The starting design is a 66-residue minibinder with three strands and a helix, and modelling finds no dependable way for it to sit on its target, an AbiEi antitoxin C-terminal domain-containing protein from Bifidobacterium. All structures and binding effects described here come from calculation, not experiment.

Target sequence: MTLTSGPLAPLLRDGDLPGPMNLNRLAGFGTLCKLDSANAYTLQDSTTLYGRASIVATVMPRNAVACGTTAAWVWLGGLFPATIDILSSSHFRALRHGRKVRVFNRKTLPDHVIQVGPVRTTTPVRTACDLALITTIETEDMMYEVICMLMQEYRFQPDDCLETLQQSRHIRNASQARALFHVIAGRGQ

Starting binder sequence: MRNHIIIHVKYMRGKKEEPIRFLFDPEKITEESINEAKKYAKDFLFEEYGVTEKQILSMKVEKFER

The two are predicted to dock like this:
């Protein structure tokens, strides 16, 4: 899989398609997921961890670390995230694939990050922490569900997240995140 | 989670020692898939960071099955 020149580029454009076929027609057949009017990825590529990592590596800025909802998508799949979330000290203002790039500049320890093929991403534990920190009243139910799926799929506990949060002091919304993990811990017992 | 391999690398970048971890998700953990993972890690470090094999201080393999 990863040892040859690899598959064709992770993203497809209309120009890559034969004859009168286009991205809209193929998406209608259920073989592609569109990122924007000009770009898509195959559903098959999105079914594996490595495939999703390759897709994310193409859509995010170089040398950034995927985090938040973007990292959650790498680990879990599902619907492609509404924003491109990254850890970086650089600022990015232009949209990418019709999506806002949300840039986080939080203290990140080596154990918080792992390379998955061509993309560097936060671990499942750190991803859950970051999701809890960005949760709003409007997104709480969805974030709770995503965090629980991360814990189940990658077999970690709320206490792992609480420990990770303590490694970084003075984080905005830390009380909110800790409260969420305490709720998850109480209901999982 | 399925079987996977983590390659733990310590390498020199200038005068600093840097750690990096690579996660691989092969269908089967074999001697061949481990060697391919190590080669990928070395090629990545060279192509992206200019790190040569002499700058790699250690490369530890951690396997997770079932």
């Amino acid at each position: 899989m990863t040892l040859t020149s690899g598959p064709l580029a992770p993203l497809l454009r209309d120009g890559d398609l034969p004859g009168p076929m286009n991205l809209n027609r193929l998406a209608g057949f259920g073989t592609l997921c569109k990122l924007d009017s000009a770009n898509a990825y195959t559903l098959q590529d999105s079914t594996t961890l490595y495939g999703r990592a390759s897709i994310v590596a193409t859509v995010m800025p170089r040398n950034a670390v995927a985090c938040g909802t973007t990292a959650a998508w790498v680990w879990l799949g599902g619907l492609f995230p509404a924003t491109i979330d990254i850890l970086s000290s650089s600022h990015f203002r232009a949209l990418r694939h019709g999506r806002k790039v949300r840039v986080f500049n939080r203290k990140t320890l080596p154990d918080h990050v792992i390379q998955v093929g061509p993309v560097r991403t936060t671990t499942p534990v750190r991803t859950a922490c970051d999701l809890a920190l960005i949760t709003t009243i409007e997104t709480e139910d969805m974030m709770y569900e995503v965090i629980c799926m991360l814990m189940q799929e990658y077999r970690f506990q709320p206490d792992d997240c609480l420990e990770t949060l303590q490694q970084s002091r003075h984080i905005r919304n830390a009380s909110q995140a800790r409260a969420l993990f305490h709720v998850i811990a109480g209901r999982g017992q | 989670m399925r079987n996977h391999i983590i390659i733990h690398v310590k390498y020199m970048r200038g005068k600093k020692e840097e750690p990096i971890r690579f996660l691989f998700d092969p269908e089967k953990i074999t001697e061949e898939s481990i060697n391919e993972a190590k080669k990928y890690a070395k090629d990545f470090l060279f192509e992206e960071y200019g790190v040569t094999e002499k700058q790699i201080l250690s490369m530890k393999v951690e396997k997770f099955e079932r």

Each step mutates the working design, the best binder so far, and is judged against it. The first makes Arg21Met in the second strand, where the arginine has no assignable contacts. Predicted binding is essentially unchanged, and the mutation is not kept. Met21 nevertheless lies against target Asp111 and Ile114, and its backbone hydrogen-bonds to that of target Gln115, suggesting that the two proteins can pair strands.

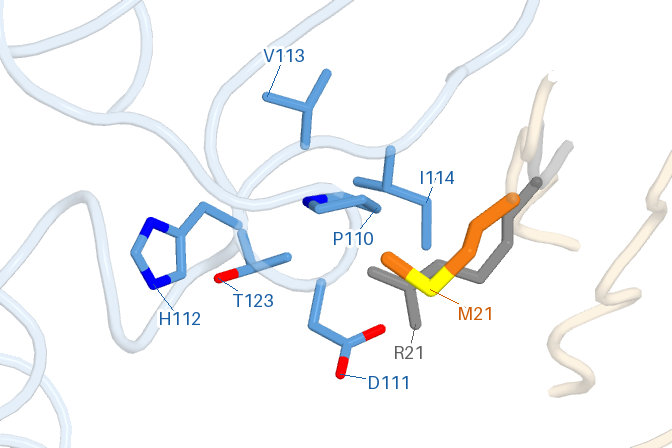
Arg21Met, with the old side chain in gray, the new in orange, and target residues including Asp111 and Ile114 in blue. Throughout, dashed lines are the polar contacts of just the one model drawn; the text follows the consensus of the predictions, so the two can differ.

Met1Thr at the amino terminus comes with Tyr40Phe in the helix, neither original residue having a defined partner. The pair ranks worse. The binder still lacks a reliable placement, so contacts cannot explain the loss.

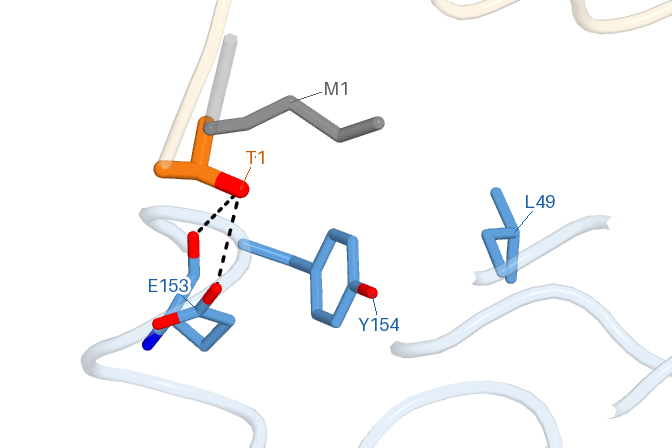
Met1Thr with target Leu49, Glu153 and Tyr154.

Lys39Glu and Phe44Ser reverse a charge and remove an aromatic ring in the helix, again at positions without established contacts. Predicted affinity falls. No credible binding mode emerges, and the two effects cannot be separated.

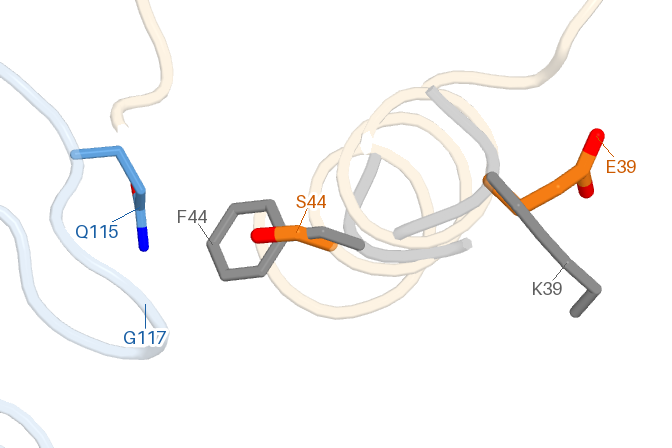
Phe44Ser and Lys39Glu with target Gln115 and Gly117.

Arg21Ala cuts the still unplaced arginine back to a methyl group. The result is a poorer predicted binder whose position remains uncertain. Since methionine is tolerated here, side-chain length may matter.

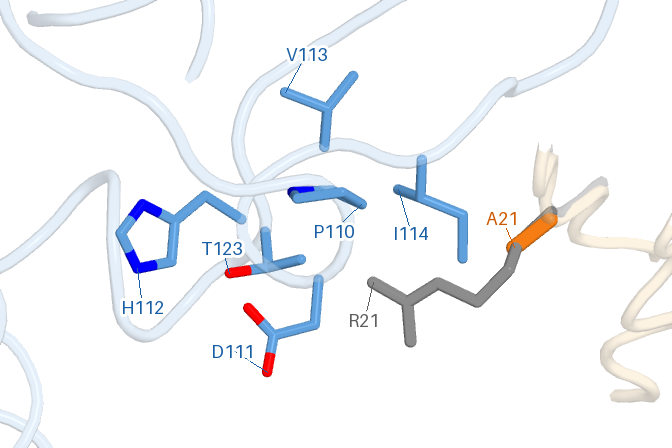
Arg21Ala with target Asp111, Val113 and Ile114.

The next step combines Asp25Glu, in a loop, with Ala37Ser, in the helix; neither old residue has a known target contact. Predicted binding is improved, and this becomes the working design. The binder now has a defined position, with Glu25 resting against target Leu49 and Ser37 making no lasting contact. Glutamate's extra methylene may help it reach the leucine, but neither mutation can be credited alone.

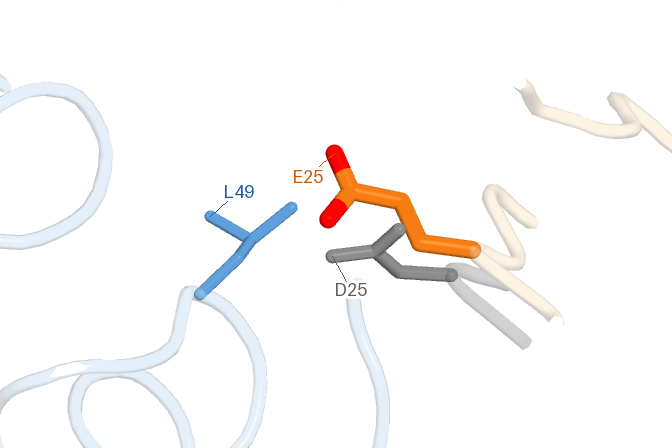
Asp25Glu with target Leu49.

Glu25Val replaces that partner of target Leu49, while Phe44Gly removes a ring lying on target Gln115. The variant ranks about the same and is set aside. Val25 makes a backbone hydrogen bond to target Tyr50, and Gly44 has no stable contact. Binder Glu48 trades its salt bridge to target Arg62 for packing on target Pro118, and binder Tyr49 meets target Gln115 through packing and hydrogen bonding. These adjustments may offset the missing ring.

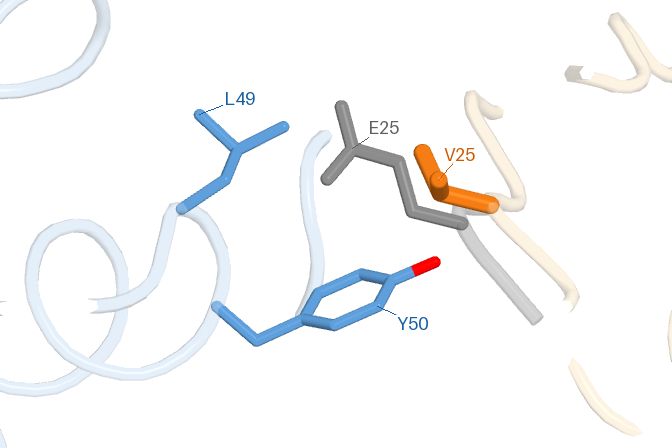
Glu25Val with target Leu49 and Tyr50.

Arg21Ser and Phe22Leu alter the second strand. In the working design, Arg21 hydrogen-bonds to the backbone of target Asp111 and Val113, lies against target Asp111 and Ile114, and pairs its main chain with target Gln115, on which binder Phe22 rests. Predicted binding is reduced. The binder can no longer be placed reliably, which suggests that this stretch of strand anchors it.

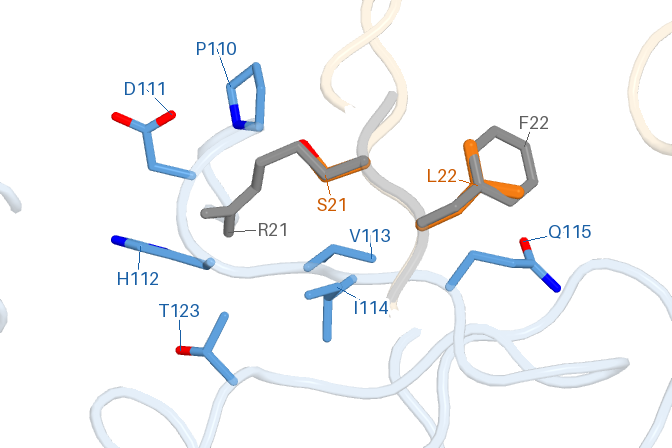
Arg21Ser and Phe22Leu with target Asp111, Val113, Ile114 and Gln115.

His4Phe changes a first-strand residue that has no persistent contact with the target. Predicted affinity rises sharply, and the mutation is carried forward. Phe4 only grazes target Leu49 and Tyr154. Binder Arg2 gains a salt bridge to target Glu153, while binder Met1 loses its backbone hydrogen bond to that residue and binder Glu25 eases away from target Leu49. The ring's light contacts hardly explain so large a gain; it may act indirectly, by settling the strand beside this nonpolar patch.

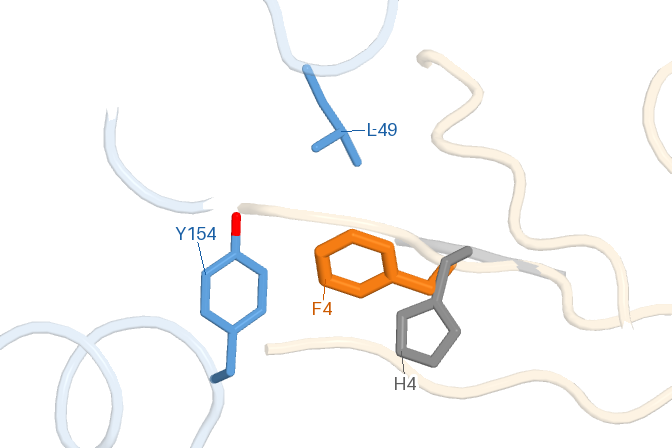
His4Phe with target Leu49 and Tyr154.

Phe22Gln puts a polar amide in place of a ring that rests on target Gln115. This is a far poorer predicted binder. Gln22 keeps that contact and binder Ile20 joins it, but binder Pro19 parts from target Pro110, and binder Tyr40 from target Gly117. The phenyl ring probably supports packing beyond its immediate partner.

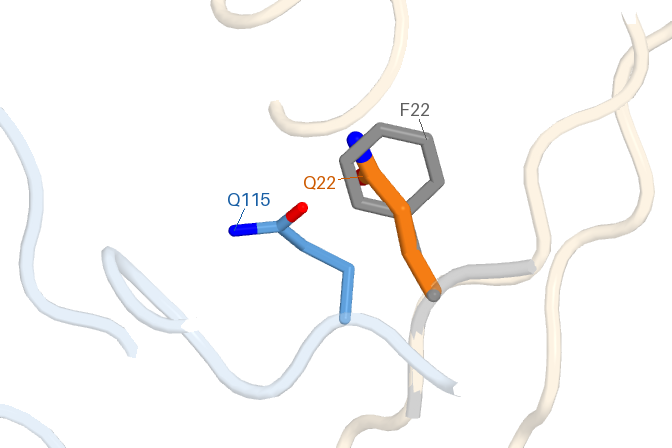
Phe22Gln with target Gln115.

Phe22Leu replaces the same ring on target Gln115, together with Ser33Lys at a helix position with no regular target contact. The design ranks worse. Leu22 still meets the glutamine and Lys33 finds no steady partner, but the binder shifts and its Tyr40 leaves target Gly117. Leucine may be an imperfect substitute for a flat ring, though the lysine could contribute.

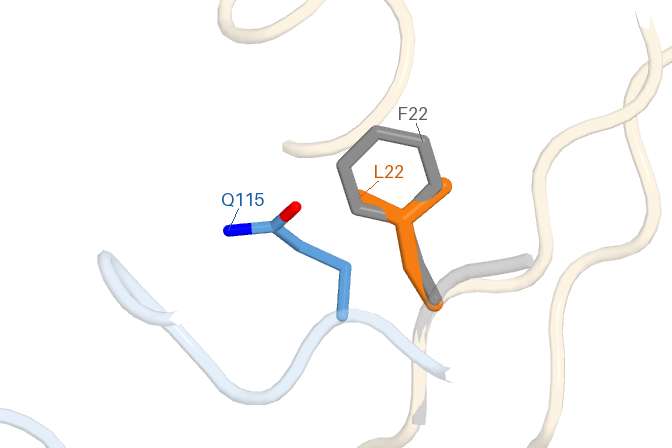
Phe22Leu with target Gln115.

Phe44Glu exchanges the helix's ring on target Gln115 for a carboxylate. Predicted affinity falls steeply. Both Glu44 and binder Tyr49 now hydrogen-bond to that glutamine, and binder Pro26 reaches target Leu3. The new bonds probably fail to repay the lost packing and the cost of taking a charge partly out of water.

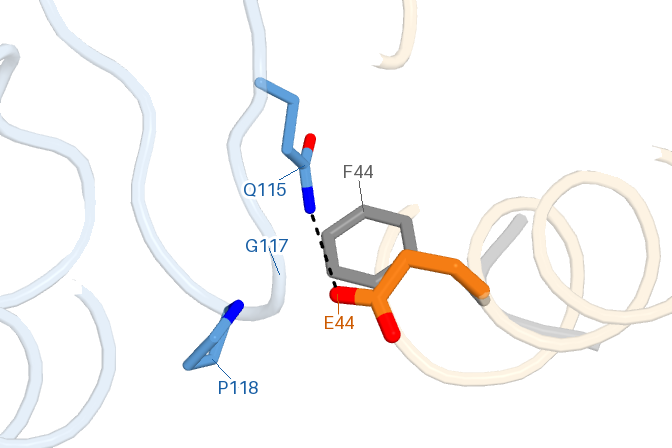
Phe44Glu with target Gln115, Gly117 and Pro118.

With Phe44Met, the ring against target Gln115 gives way to a flexible, nonpolar chain. Predicted binding is reduced. Met44 merely brushes target Gln115, Gly117 and Pro118, although binder Tyr49 gains a hydrogen bond to the glutamine. Hydrophobic character alone seems insufficient to reproduce the ring's fit.

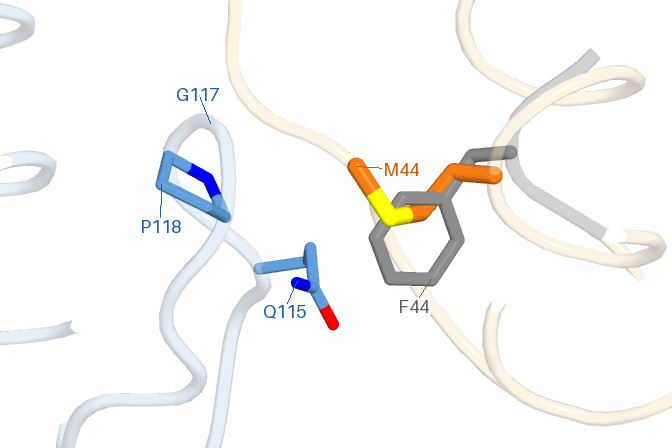
Phe44Met with target Gln115, Gly117 and Pro118.

Ser37Trp adds bulk at a helix position where serine has no sustained contact with the target. The variant ranks worse. Trp37 only skims target Leu3, so its large surface probably gains little burial and may disturb the binder's own packing.

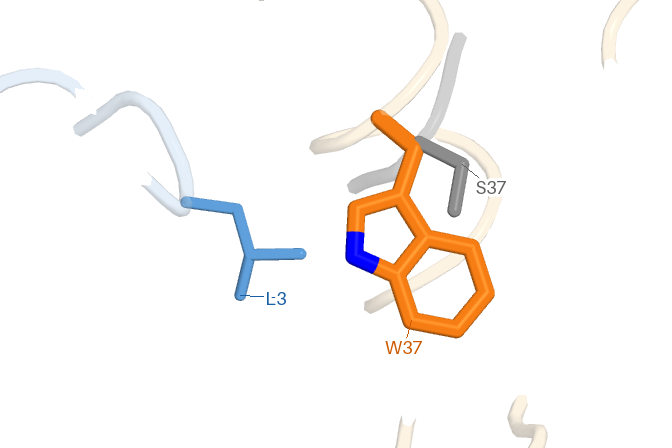
Ser37Trp with target Leu3.

Glu25Lys reverses the charge of a loop residue now in only light contact with target Leu49. Predicted affinity falls. Yet Lys25 lies against target Leu49 and Tyr154 and forms a salt bridge with target Glu153. Binder Phe4 and Glu65 also engage target Arg155, and binder Tyr40 reaches target Leu3. However, binder Pro19 and Leu23 lose their packing on target Pro110 and Val116, respectively, and these losses along the second strand may outweigh the gains.

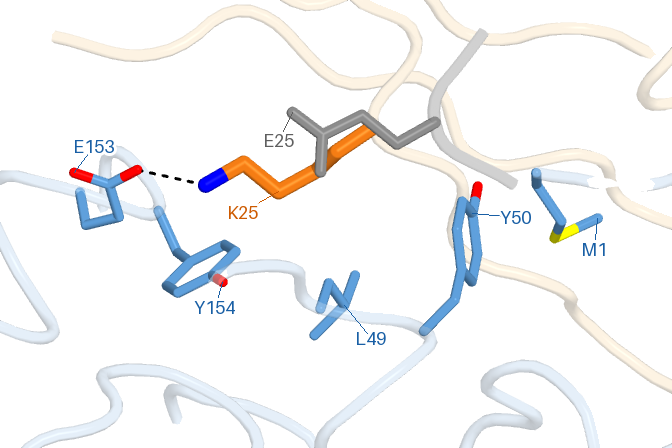
Glu25Lys with target Leu49, Tyr50, Glu153 and Tyr154.

Phe22Tyr adds a hydroxyl to the strand's ring on target Gln115, and yields a poorer predicted binder. Tyr22 keeps the same packing, so the contacts leave the result unexplained. The site may simply disfavor a polar group.

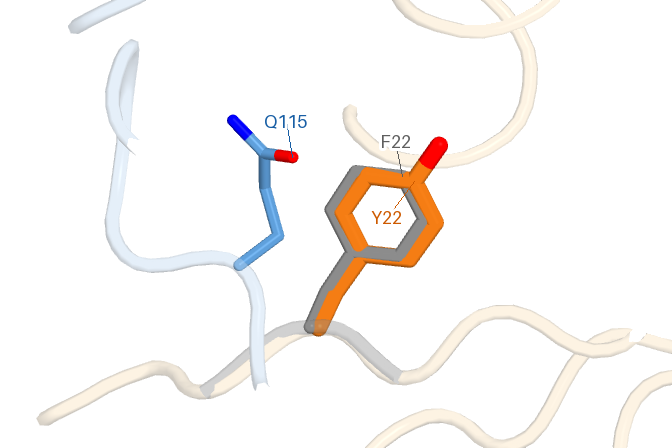
Phe22Tyr with target Gln115.

Arg66Leu changes the end of the third strand. The arginine engages target Glu153 through packing, a salt bridge and a hydrogen bond to its backbone, but also lies against the positively charged target Arg155. Predicted binding is improved, and the mutation joins the working design. Leu66 nestles against target Tyr154 and Arg155. It probably relieves charge repulsion while offering a nonpolar surface to the tyrosine ring and the arginine's aliphatic stem.

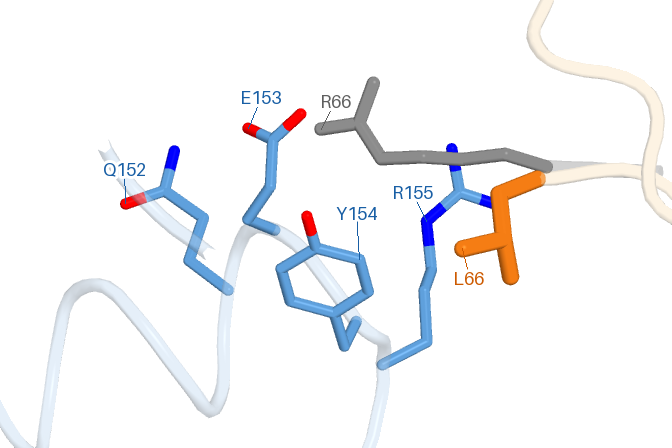
Arg66Leu with target Glu153, Tyr154 and Arg155.

Leu66Ala shortens the side chain lying on target Tyr154 and Arg155. The design ranks worse. Ala66 retains only the arginine contact, although binder Phe4 closes in on the tyrosine. Alanine is also uncharged, so leucine's bulk appears to matter in its own right.

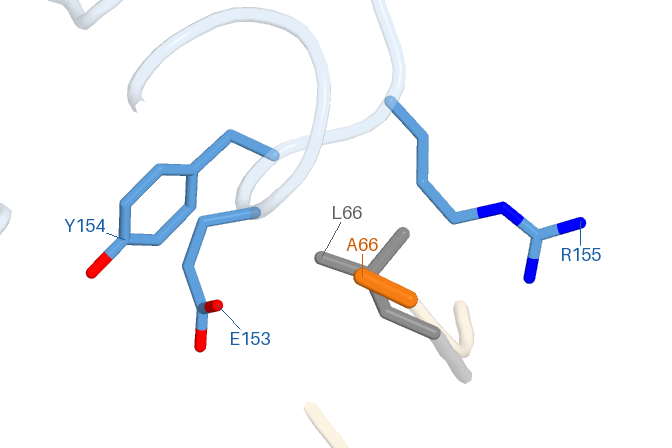
Leu66Ala with target Glu153, Tyr154 and Arg155.

Phe44Ser and Leu66Arg replace, respectively, a ring on target Gln115 and the leucine on target Tyr154 and Arg155. Predicted binding is greatly reduced. Ser44 and binder Tyr49 hydrogen-bond to target Gln115, while Arg66 regains its salt bridge to target Glu153 and its closeness to target Arg155. Binder Phe4 meets target Tyr154, but binder Tyr40 loses target Gly117. Renewed repulsion and lost aromatic packing probably both contribute.

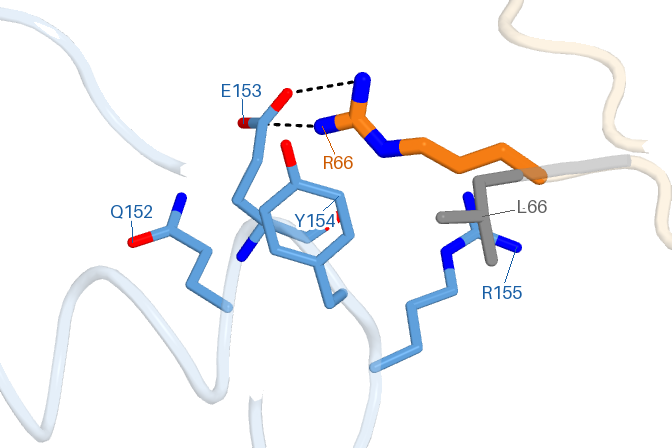
Leu66Arg with target Glu153, Tyr154 and Arg155.

The best design overall carries His4Phe, Asp25Glu, Ala37Ser and Arg66Leu. It ranks far better than the start, and its interface is predicted with confidence.

Final binder sequence: MRNFIIIHVKYMRGKKEEPIRFLFEPEKITEESINESKKYAKDFLFEEYGVTEKQILSMKVEKFEL

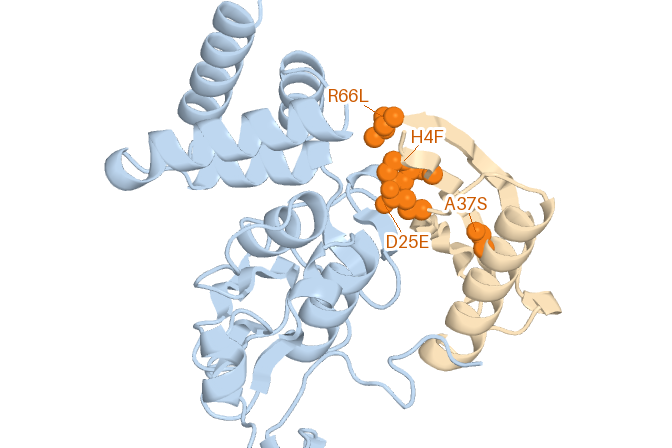
The whole final complex, with the target in pale blue, the binder in pale orange and the side chains that differ from the start as orange spheres.

The predictions favor a binder whose second strand pairs with the target's backbone at Gln115, through binder positions 21 and 23. Position 21 appears to need a long side chain, with arginine reaching the backbone of target Asp111 and Val113. Nonpolar Leu23 fits against target Trp75, Ile114 and Val116, supported by binder Ile6 on target Ile114 and binder Pro19 on target Pro110. Phenylalanine is preferred at binder positions 22 and 44, both against target Gln115, although Gly44 is tolerated alongside Val25. Binder Tyr40 adds packing on target Gly117, Glu48 a salt bridge to target Arg62, and Tyr49 a hydrogen bond to target Arg120.

Around target Leu49, Tyr154 and Arg155, the models favor sizeable nonpolar side chains, phenylalanine at binder position 4 and leucine at 66, leaving binder Arg2 to pair with target Glu153. Binder Glu25 and Ser37 are supported as a pair. The predictions argue against polar side chains at binder positions 22 and 44, lysine at 25, tryptophan at 37, and arginine or alanine at 66. On this surface, an added hydrogen bond or salt bridge is not expected to help when it costs established packing.